The binder covers a patch of β-strands and adjoining loops on a DUF6762 family protein from Clostridiaceae, where hydrophobic side chains lie among charged ones, many of them acidic. All structures and binding outcomes described here are computed, not measured.

Target sequence: MMEETTVILMERNKETGYLEKEINSYTLQENGNLVDGIYLVKENDTEIIHLKLTTDRDVEDSEFDAIYDNYNGEEFGEMITSIEEVDDTYNPTWEVVFPFIENRDIFQNKLQEVLNKHKEILDESEKITAEA

Starting minibinder, 70 residues: QRNDEKYLSFQESQTIAMKILEELQEEGKLTEEEVKKLLIKIANEAEEKKFTKDEIKDLVYEKVEEFKNQ

Predicted starting complex, target first:
Amino acid sequence: MMEETTVILMERNKETGYLEKEINSYTLQENGNLVDGIYLVKENDTEIIHLKLTTDRDVEDSEFDAIYDNYNGEEFGEMITSIEEVDDTYNPTWEVVFPFIENRDIFQNKLQEVLNKHKEILDESEKITAEA
Amino acid sequence: QRNDEKYLSFQESQTIAMKILEELQEEGKLTEEEVKKLLIKIANEAEEKKFTKDEIKDLVYEKVEEFKNQ
């Protein structure tokens, strides 16, 4: 997707589960439609990003499991700390975790890089799924 | 399909809410601080329940009215 998307990063209170504070907003130059949600949690003096990433289309029921099976999350490498599948979603959705970066421009670039990598992995998964 | 209401992702809900609130701010009806507070309230609602586009628009105006009546 070539359209700009603005995302708002909010801090979630770990004890209540509620979003409480706006941290920053960021502009994503492409692939922002793949963002399902984003938030920050403070853990032991560190600030951790949780980013939910999904598909840019409604996935058919017959493709749903195969897209997860063919999605190679290891290709993120050191860009992220971890990745997990999100249960009970309408389309395949992954939650990636990585440290927050206070510098706005650096973090905005990090977000764009993570999104672009997700798109590459997703496209390959969809391609393999379609060929099966 | 044309009247089939699609539930929005959390991010899509936030995008719509932000656009409406920023328009109200430009019209002088909300301050920047009020927009930030309202965005947080709407974000928490959108996490507990999925909304359609029309439902998010209604929610935003409802929350603005509630805020102004406090």
């Amino acid at each position: 997707m070539m359209e700009e998307t603005t995302v708002i990063l909010m801090e979630r209170n770990k004890e209540t589960g509620y979003l409480e504070k706006e941290i920053n907003s960021y502009t994503l130059q492409e692939n922002g439609n793949l963002v399902d949600g984003i938030y920050l949690v403070k853990e032991n003096d560190t600030e951790i990003i949780h980013l939910k990433l999904t598909t840019d289309r409604d996935v058919e029921d017959s493709e749903f499991d195969a897209i997860y099976d063919n999605y190679n999350g290891e290709e993120f490498g050191e860009m992220i700390t971890s990745i997990e599948e999100v249960d009970d979603t309408y389309n395949p959705t992954w939650e990636v975790v990585f440290p927050f970066i206070e510098n706005r421009d650096i973090f905005q670039n990090k977000l764009q890089e993570v999104l672009n990598k997700h798109k590459e992995i997703l496209d390959e998964s969809e391609k393999i799924t379609a060929e099966a | 399909q044309r009247n089939d209401e699609k539930y929005l992702s959390f991010q899509e809900s936030q995008t719509i809410a932000m656009k409406i609130l920023e328009e109200l701010q430009e019209e002088g009806k909300l301050t920047e601080e009020e927009v930030k507070k309202l965005l947080i309230k709407i974000a928490n609602e959108a996490e507990e329940k999925k909304f359609t586009k029309d439902e998010i628009k209604d929610l935003v105006y409802e929350k603005v009215e509630e805020f102004k009546n406090q």

At the start, the binder's first helix places Q11 against target T6, V7, V35 and D36. Its second helix lays I40, A43 and N44 across target M10 and the stretch from Y18 to K21, while binder E47 forms a salt bridge with target R12. Each binder mutant is made from, and compared with, the best design so far, called the parent sequence.

The first mutant changes I to V at position 40, N to V at position 44 and E to M at position 47, and ranks far worse. The model cannot place it reliably. Trimming I40 while removing the groups that bond to target L19 and R12 probably undermines the second helix's hold.

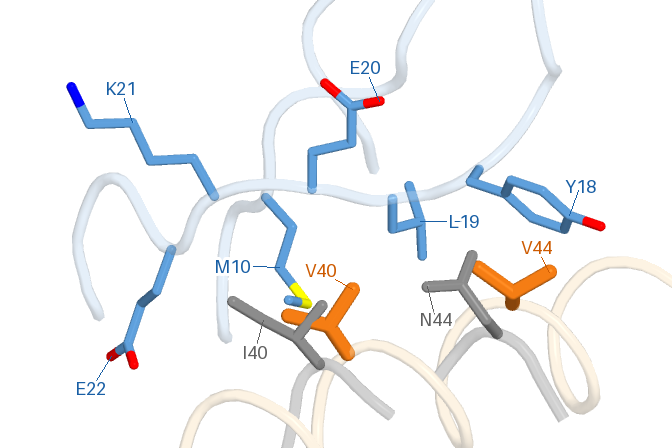
Binder I to V at position 40 and N to V at position 44 near target M10 and L19, with old side chains gray, new ones orange and target residues blue. Each close-up shows one of several predicted models, with close polar atoms joined by dashes; only those that persist from model to model count as bonds in the text.

Changing Q to H at position 1, N to L at position 3 and A to L at position 43 is predicted to be advantageous. Positions 1 and 3, previously unengaged, now form backbone hydrogen bonds along the target's D87 to T89 loop, and L3 rests against that loop. Binder R2 gains a salt bridge to target D61, while L43 meets target M10 as the alanine did. The newly anchored N-terminus plausibly explains the gain, and all three mutations enter the parent sequence.

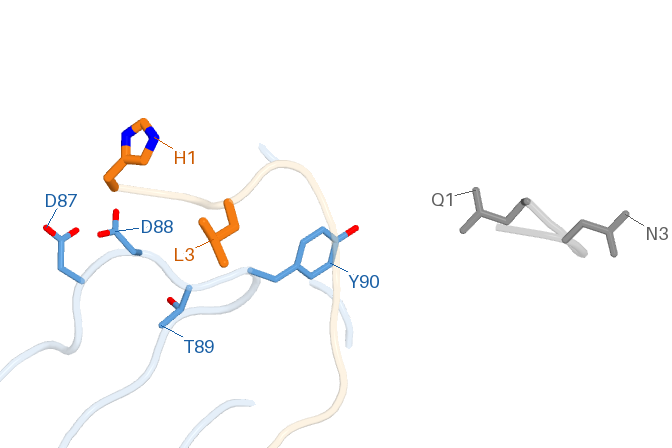
Q to H at position 1 and N to L at position 3 beside target D87 to Y90, with the old binder overlaid on the new pose.

With R to S at position 2, Q to K at position 11 and N to L at position 44, the design is far less likely to bind, by the model. No dependable complex emerges. Serine cannot reproduce the salt bridge to target D61, and the amides that bonded to the target backbone at T6 and L19 are both gone, so several anchors may fail together.

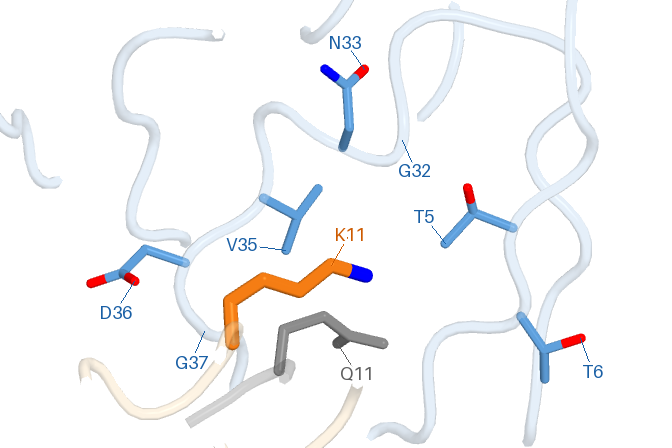
Q to K at position 11, near target T6, V35 and D36.

The combination of Q to W at position 11, L to V at position 43 and E to W at position 47 ranks far worse. Its placement is uncertain, but bulky rings may fit poorly where glutamine bonded to target T6 and glutamate paired with target R12.

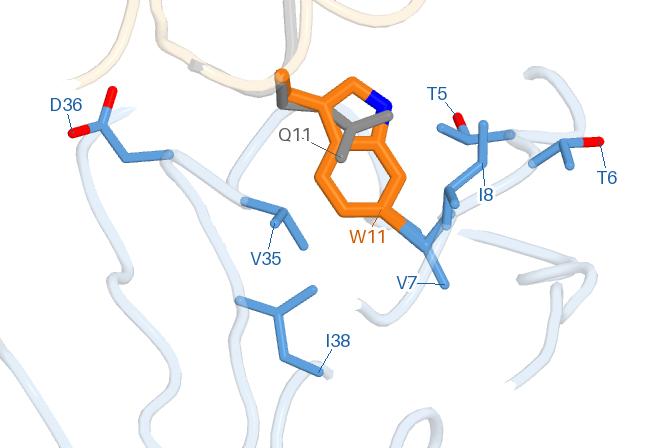
Q to W at position 11, among target T6, V7, V35 and D36.

Mutating R to K at position 2, E to M at position 5 and E to V at position 47 is predicted to be damaging. Lysine keeps the salt bridge to target D61 but lacks arginine's hydrogen bond to the target's V59 backbone. Binder V47 touches target R12 and L19 without pairing charges, and position 5 still only grazes target Y90. Either lost polar interaction could matter.

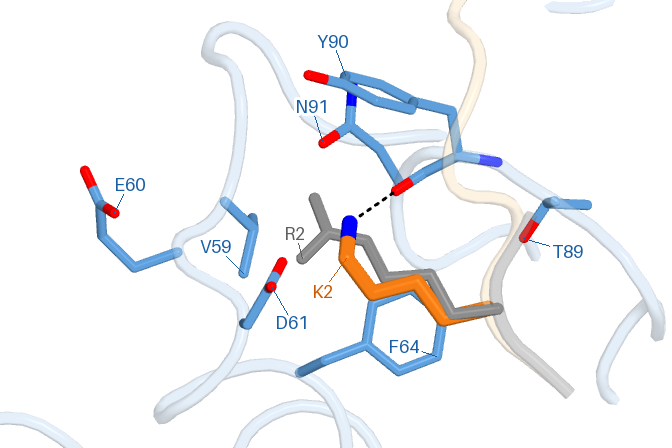
R to K at position 2, with target V59, D61, F64 and Y90.

A mutant carrying L to W at position 3, L to V at position 43 and E to R at position 48 ranks worse. Binder W3 leaves the target loop that leucine held, and H1 loses its backbone bonds there. Binder V43 still reaches target M10, but R48 brings a positive charge close to target R12, which may add repulsion.

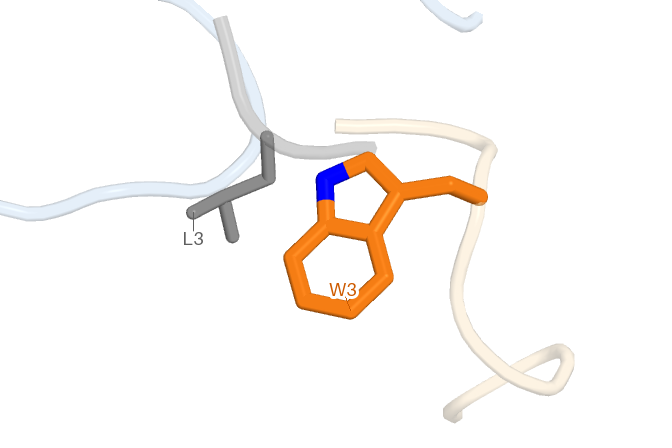
L to W at position 3, with the old binder overlaid on the new pose and no target residue near enough to draw.

Reverting H to Q at position 1 and L to N at position 3, along with Q to N at position 11, makes predicted binding far less likely. Both reverted residues disengage, and binder R2 loses target D61. The shorter N11 still touches target V35 but no longer bonds to T6 or D36, suggesting that reach matters as well as amide chemistry.

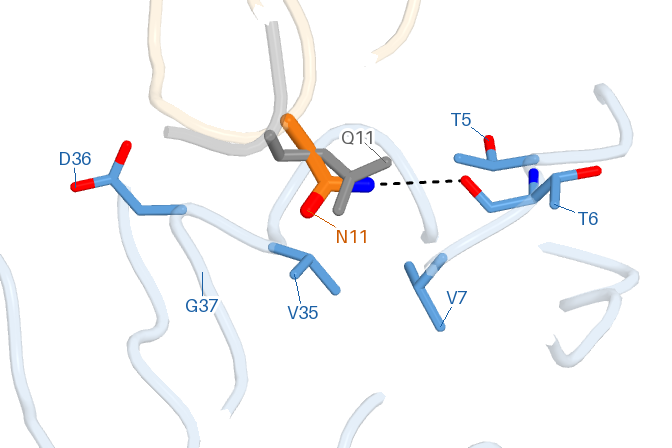
Q to N at position 11, beside target T6, V35 and D36.

Together, L to K at position 3, L to M at position 43 and N to Q at position 44 rank far worse. Binder M43 retains target M10, and Q44 retains the hydrogen bond to target L19. The larger change is at the N-terminus, where K3 and H1 give up their backbone pairing with the target loop, despite lysine's positive charge and the loop's acidity.

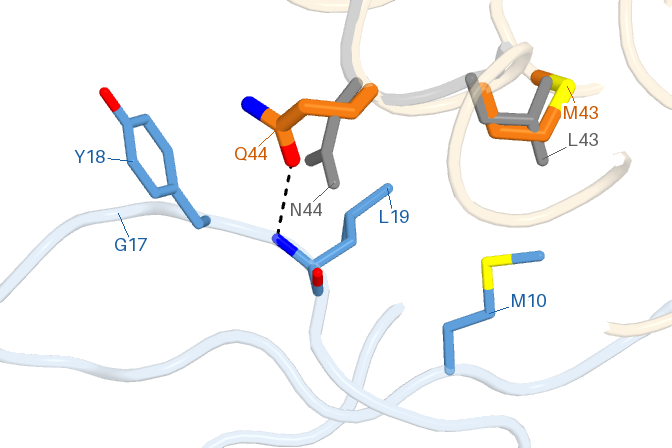
N to Q at position 44 and L to M at position 43, near target M10, Y18 and L19.

The model finds D to E at position 4, E to K at position 48 and K to E at position 53 highly damaging. Binder K48 loses the hydrogen bond to target Y18, and binder H1 loses its backbone bonds. Positions 4 and 53 have little or no target contact before or after, so the contacts do not explain why H1 lets go.

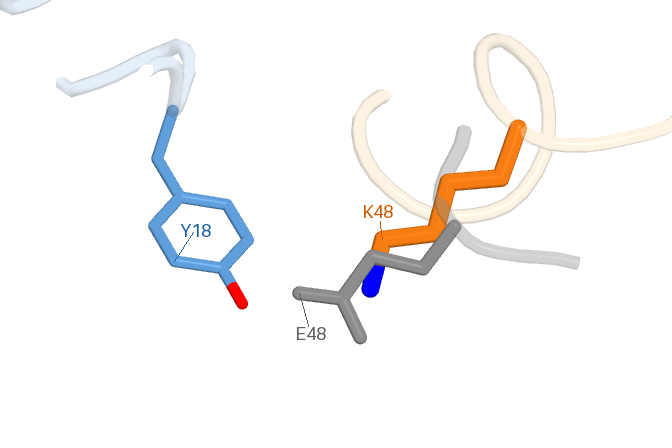
E to K at position 48, beside target Y18.

Changing K to Q at position 36, N to M at position 44 and E to W at position 47 gives a far worse rank. Binder Q36 loses a glancing contact with target E22. Binder M44 and W47 find new packing around target L19, and W47 bonds to the target's G17 backbone. This apparently fails to repay the lost hydrogen bond to target L19 and the first helix's lost contacts with target I8.

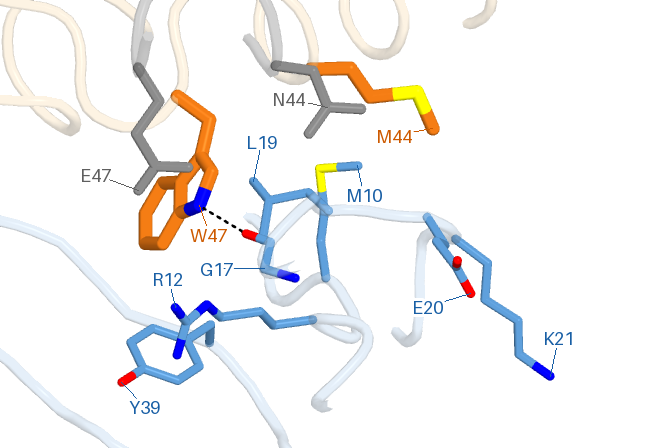
E to W at position 47 and N to M at position 44, among target M10, R12, L19 and Y39.

Predicted binding is far less likely with L to R at position 3, Q to F at position 14 and N to Y at position 44. Binder R3 preserves leucine's loop contacts. Binder F14 and Y44 lie against the target but lose the hydrogen bonds to its backbone at I8 and L19, and a new bond to target Y18 seems a poor substitute.

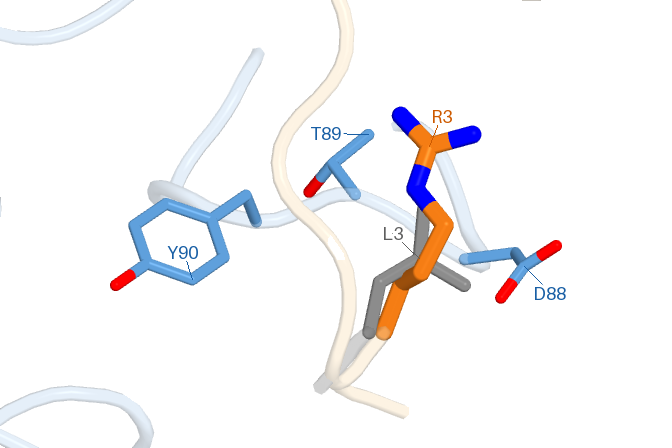
L to R at position 3, alongside target D88, T89 and Y90.

The mutant with D to K at position 4, F to M at position 10 and V to T at position 60 ranks better. Binder M10 keeps the backbone bond to target D36 while shedding phenylalanine's contacts with target L19 and G37, and binder Q14 gains a bond to the target's T6 backbone. Position 4 still only brushes target Y90, although a positive charge may suit this acidic neighborhood, and position 60 stays off the interface. No mutation can be credited alone, and all three join the parent sequence.

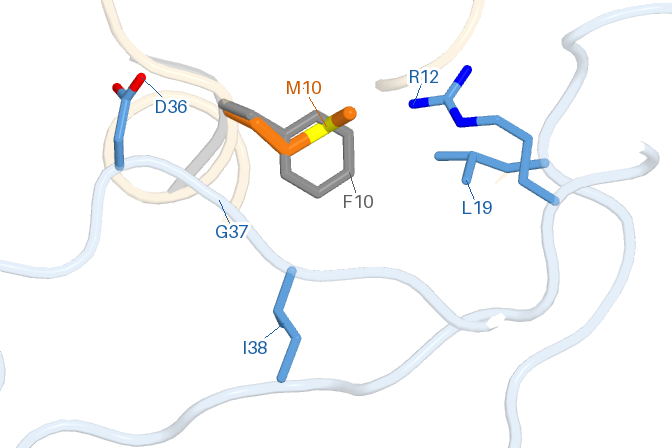
F to M at binder position 10, near target L19, D36 and G37.

Introducing Q to D at position 11, K to E at position 36 and I to F at position 40 is predicted to be severely damaging. The model settles on no clear arrangement. The new carboxylates would lie near target D36 and E22 and may be repelled, while phenylalanine may crowd isoleucine's site against target M10.

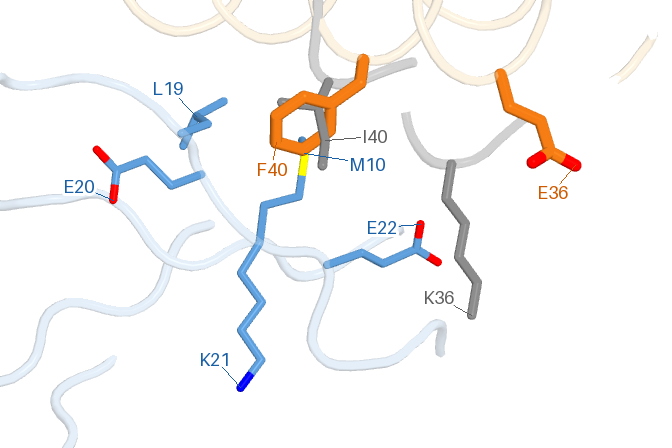
I to F at position 40 and K to E at position 36, with target M10, K21 and E22.

With E to R at position 5, Q to M at position 11 and I to M at position 40, the design ranks worse. Binder M11 keeps the backbone pairing with target D36 and adds packing, but cannot make glutamine's hydrogen bond to target T6. Binder M40 loses target L19, and position 5 remains peripheral. Both methionines appear to be only partial substitutes.

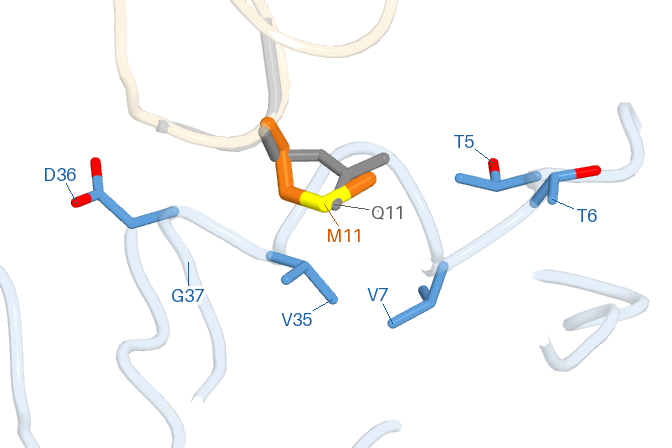
Q to M at position 11, among target T6, V7, V35 and D36.

Mutating E to Y at position 5, M to I at position 10 and I to N at position 40 leaves the design far less likely to bind, by the model. Binder positions 5 and 10 keep their contacts. Binder N40 bonds to the target's L19 backbone but, of isoleucine's broad packing, retains only target M10, suggesting that a small polar residue suits this site poorly.

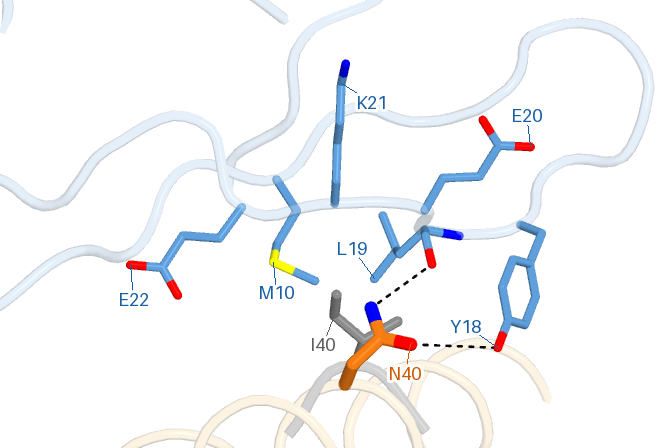
I to N at position 40, near target M10, L19, E20 and K21.

The set of L to M at position 3, N to W at position 44 and E to Q at position 48 ranks far worse. Methionine reproduces leucine's loop contacts, so the cost more likely lies in the second helix. There, W44 loses the hydrogen bond to target L19, and Q48 loses the one to target Y18.

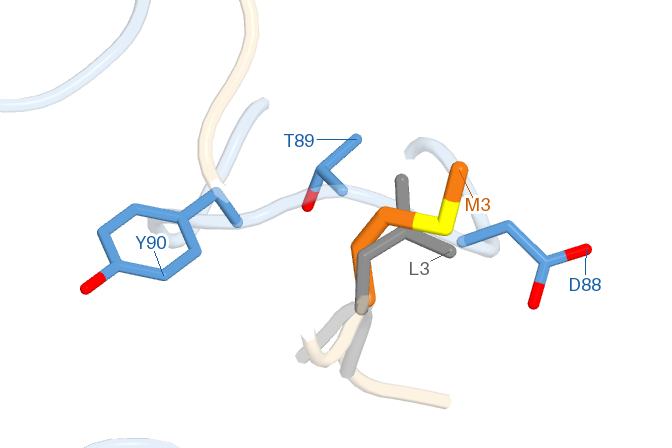
L to M at position 3, beside target D88, T89 and Y90.

Changing E to M at position 5, K to W at position 6 and E to L at position 47 is predicted to be damaging. Binder M5 remains at the fringe, W6 keeps contact with target Y90, and L47 leans on target R12 and L19. The salt bridges from K6 to target D58 and from E47 to target R12 both disappear, and nonpolar contact apparently does not replace them.

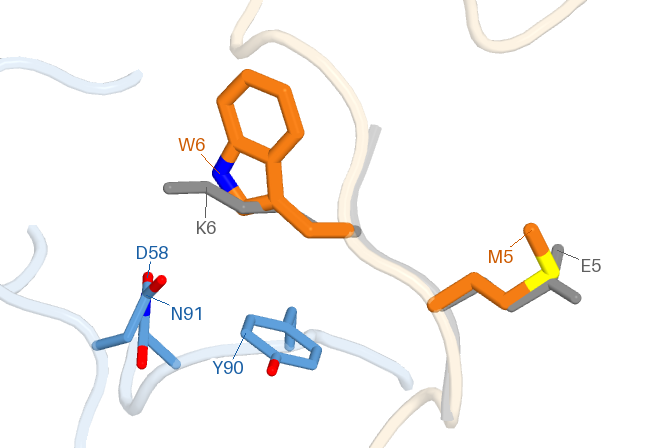
K to W at position 6 and E to M at position 5, near target D58, Y90 and N91.

A mutant combining N to W at position 44, E to Y at position 47 and E to W at position 48 ranks far worse. It cannot be positioned with confidence. Aromatic rings replace the polar partners of target L19, R12 and Y18, and may also overcrowd this face of the helix.

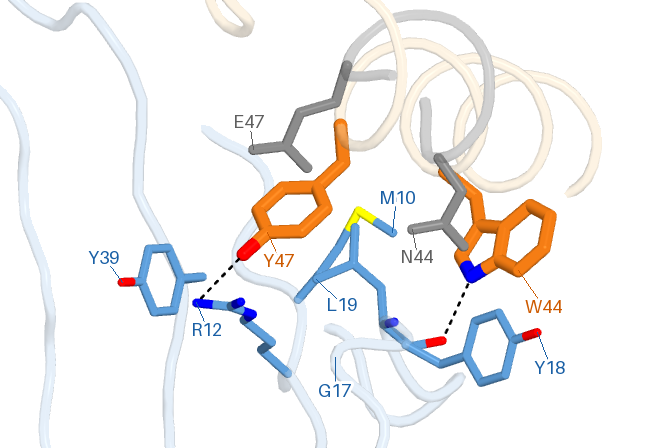
E to Y at position 47 and N to W at position 44, among target R12, Y18, L19 and Y39.

The best design overall carries H1, L3, K4, M10, L43 and T60. It ranks far better than the start, and its interface is confidently predicted.

Final sequence: HRLKEKYLSMQESQTIAMKILEELQEEGKLTEEEVKKLLIKILNEAEEKKFTKDEIKDLTYEKVEEFKNQ

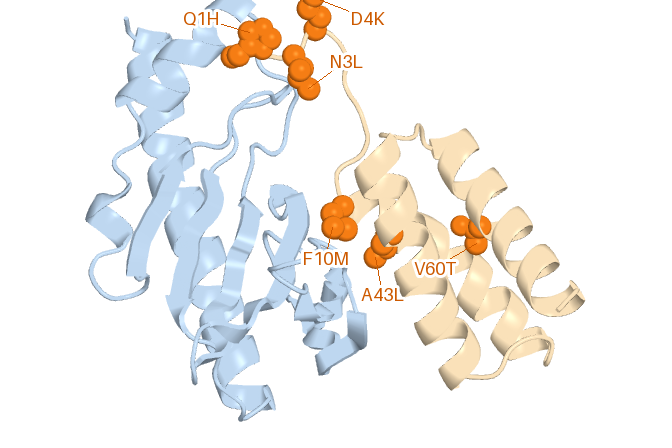
The whole final complex, with the target pale blue, the binder pale orange and side chains that differ from the start as orange spheres.

The predictions favor a binder that holds this target in three places, although each preference is inferred from mutations made in groups. At the N-terminus, H1 and L3 pair their backbones with the target's D87 to T89 loop, while positive R2 and K6 meet target D61 and D58. In the first helix, the long amides of Q11 and Q14 reach the target backbone at T6 and I8, and binder positions 10 and 11 pair with the backbone of target D36. In the second helix, aliphatic L39, I40 and L43 cover target M10, bordered by a short amide, N44, for the target's L19 backbone and by acidic E47 and E48 for target R12 and Y18.

The predictions disfavor loosening the N-terminus, putting a polar residue at position 40, placing like charges together, and trading hydrogen bonds or salt bridges for hydrophobic bulk. Every mutant that replaces binder Q11, I40, N44, E47 or E48 ranks below its parent sequence.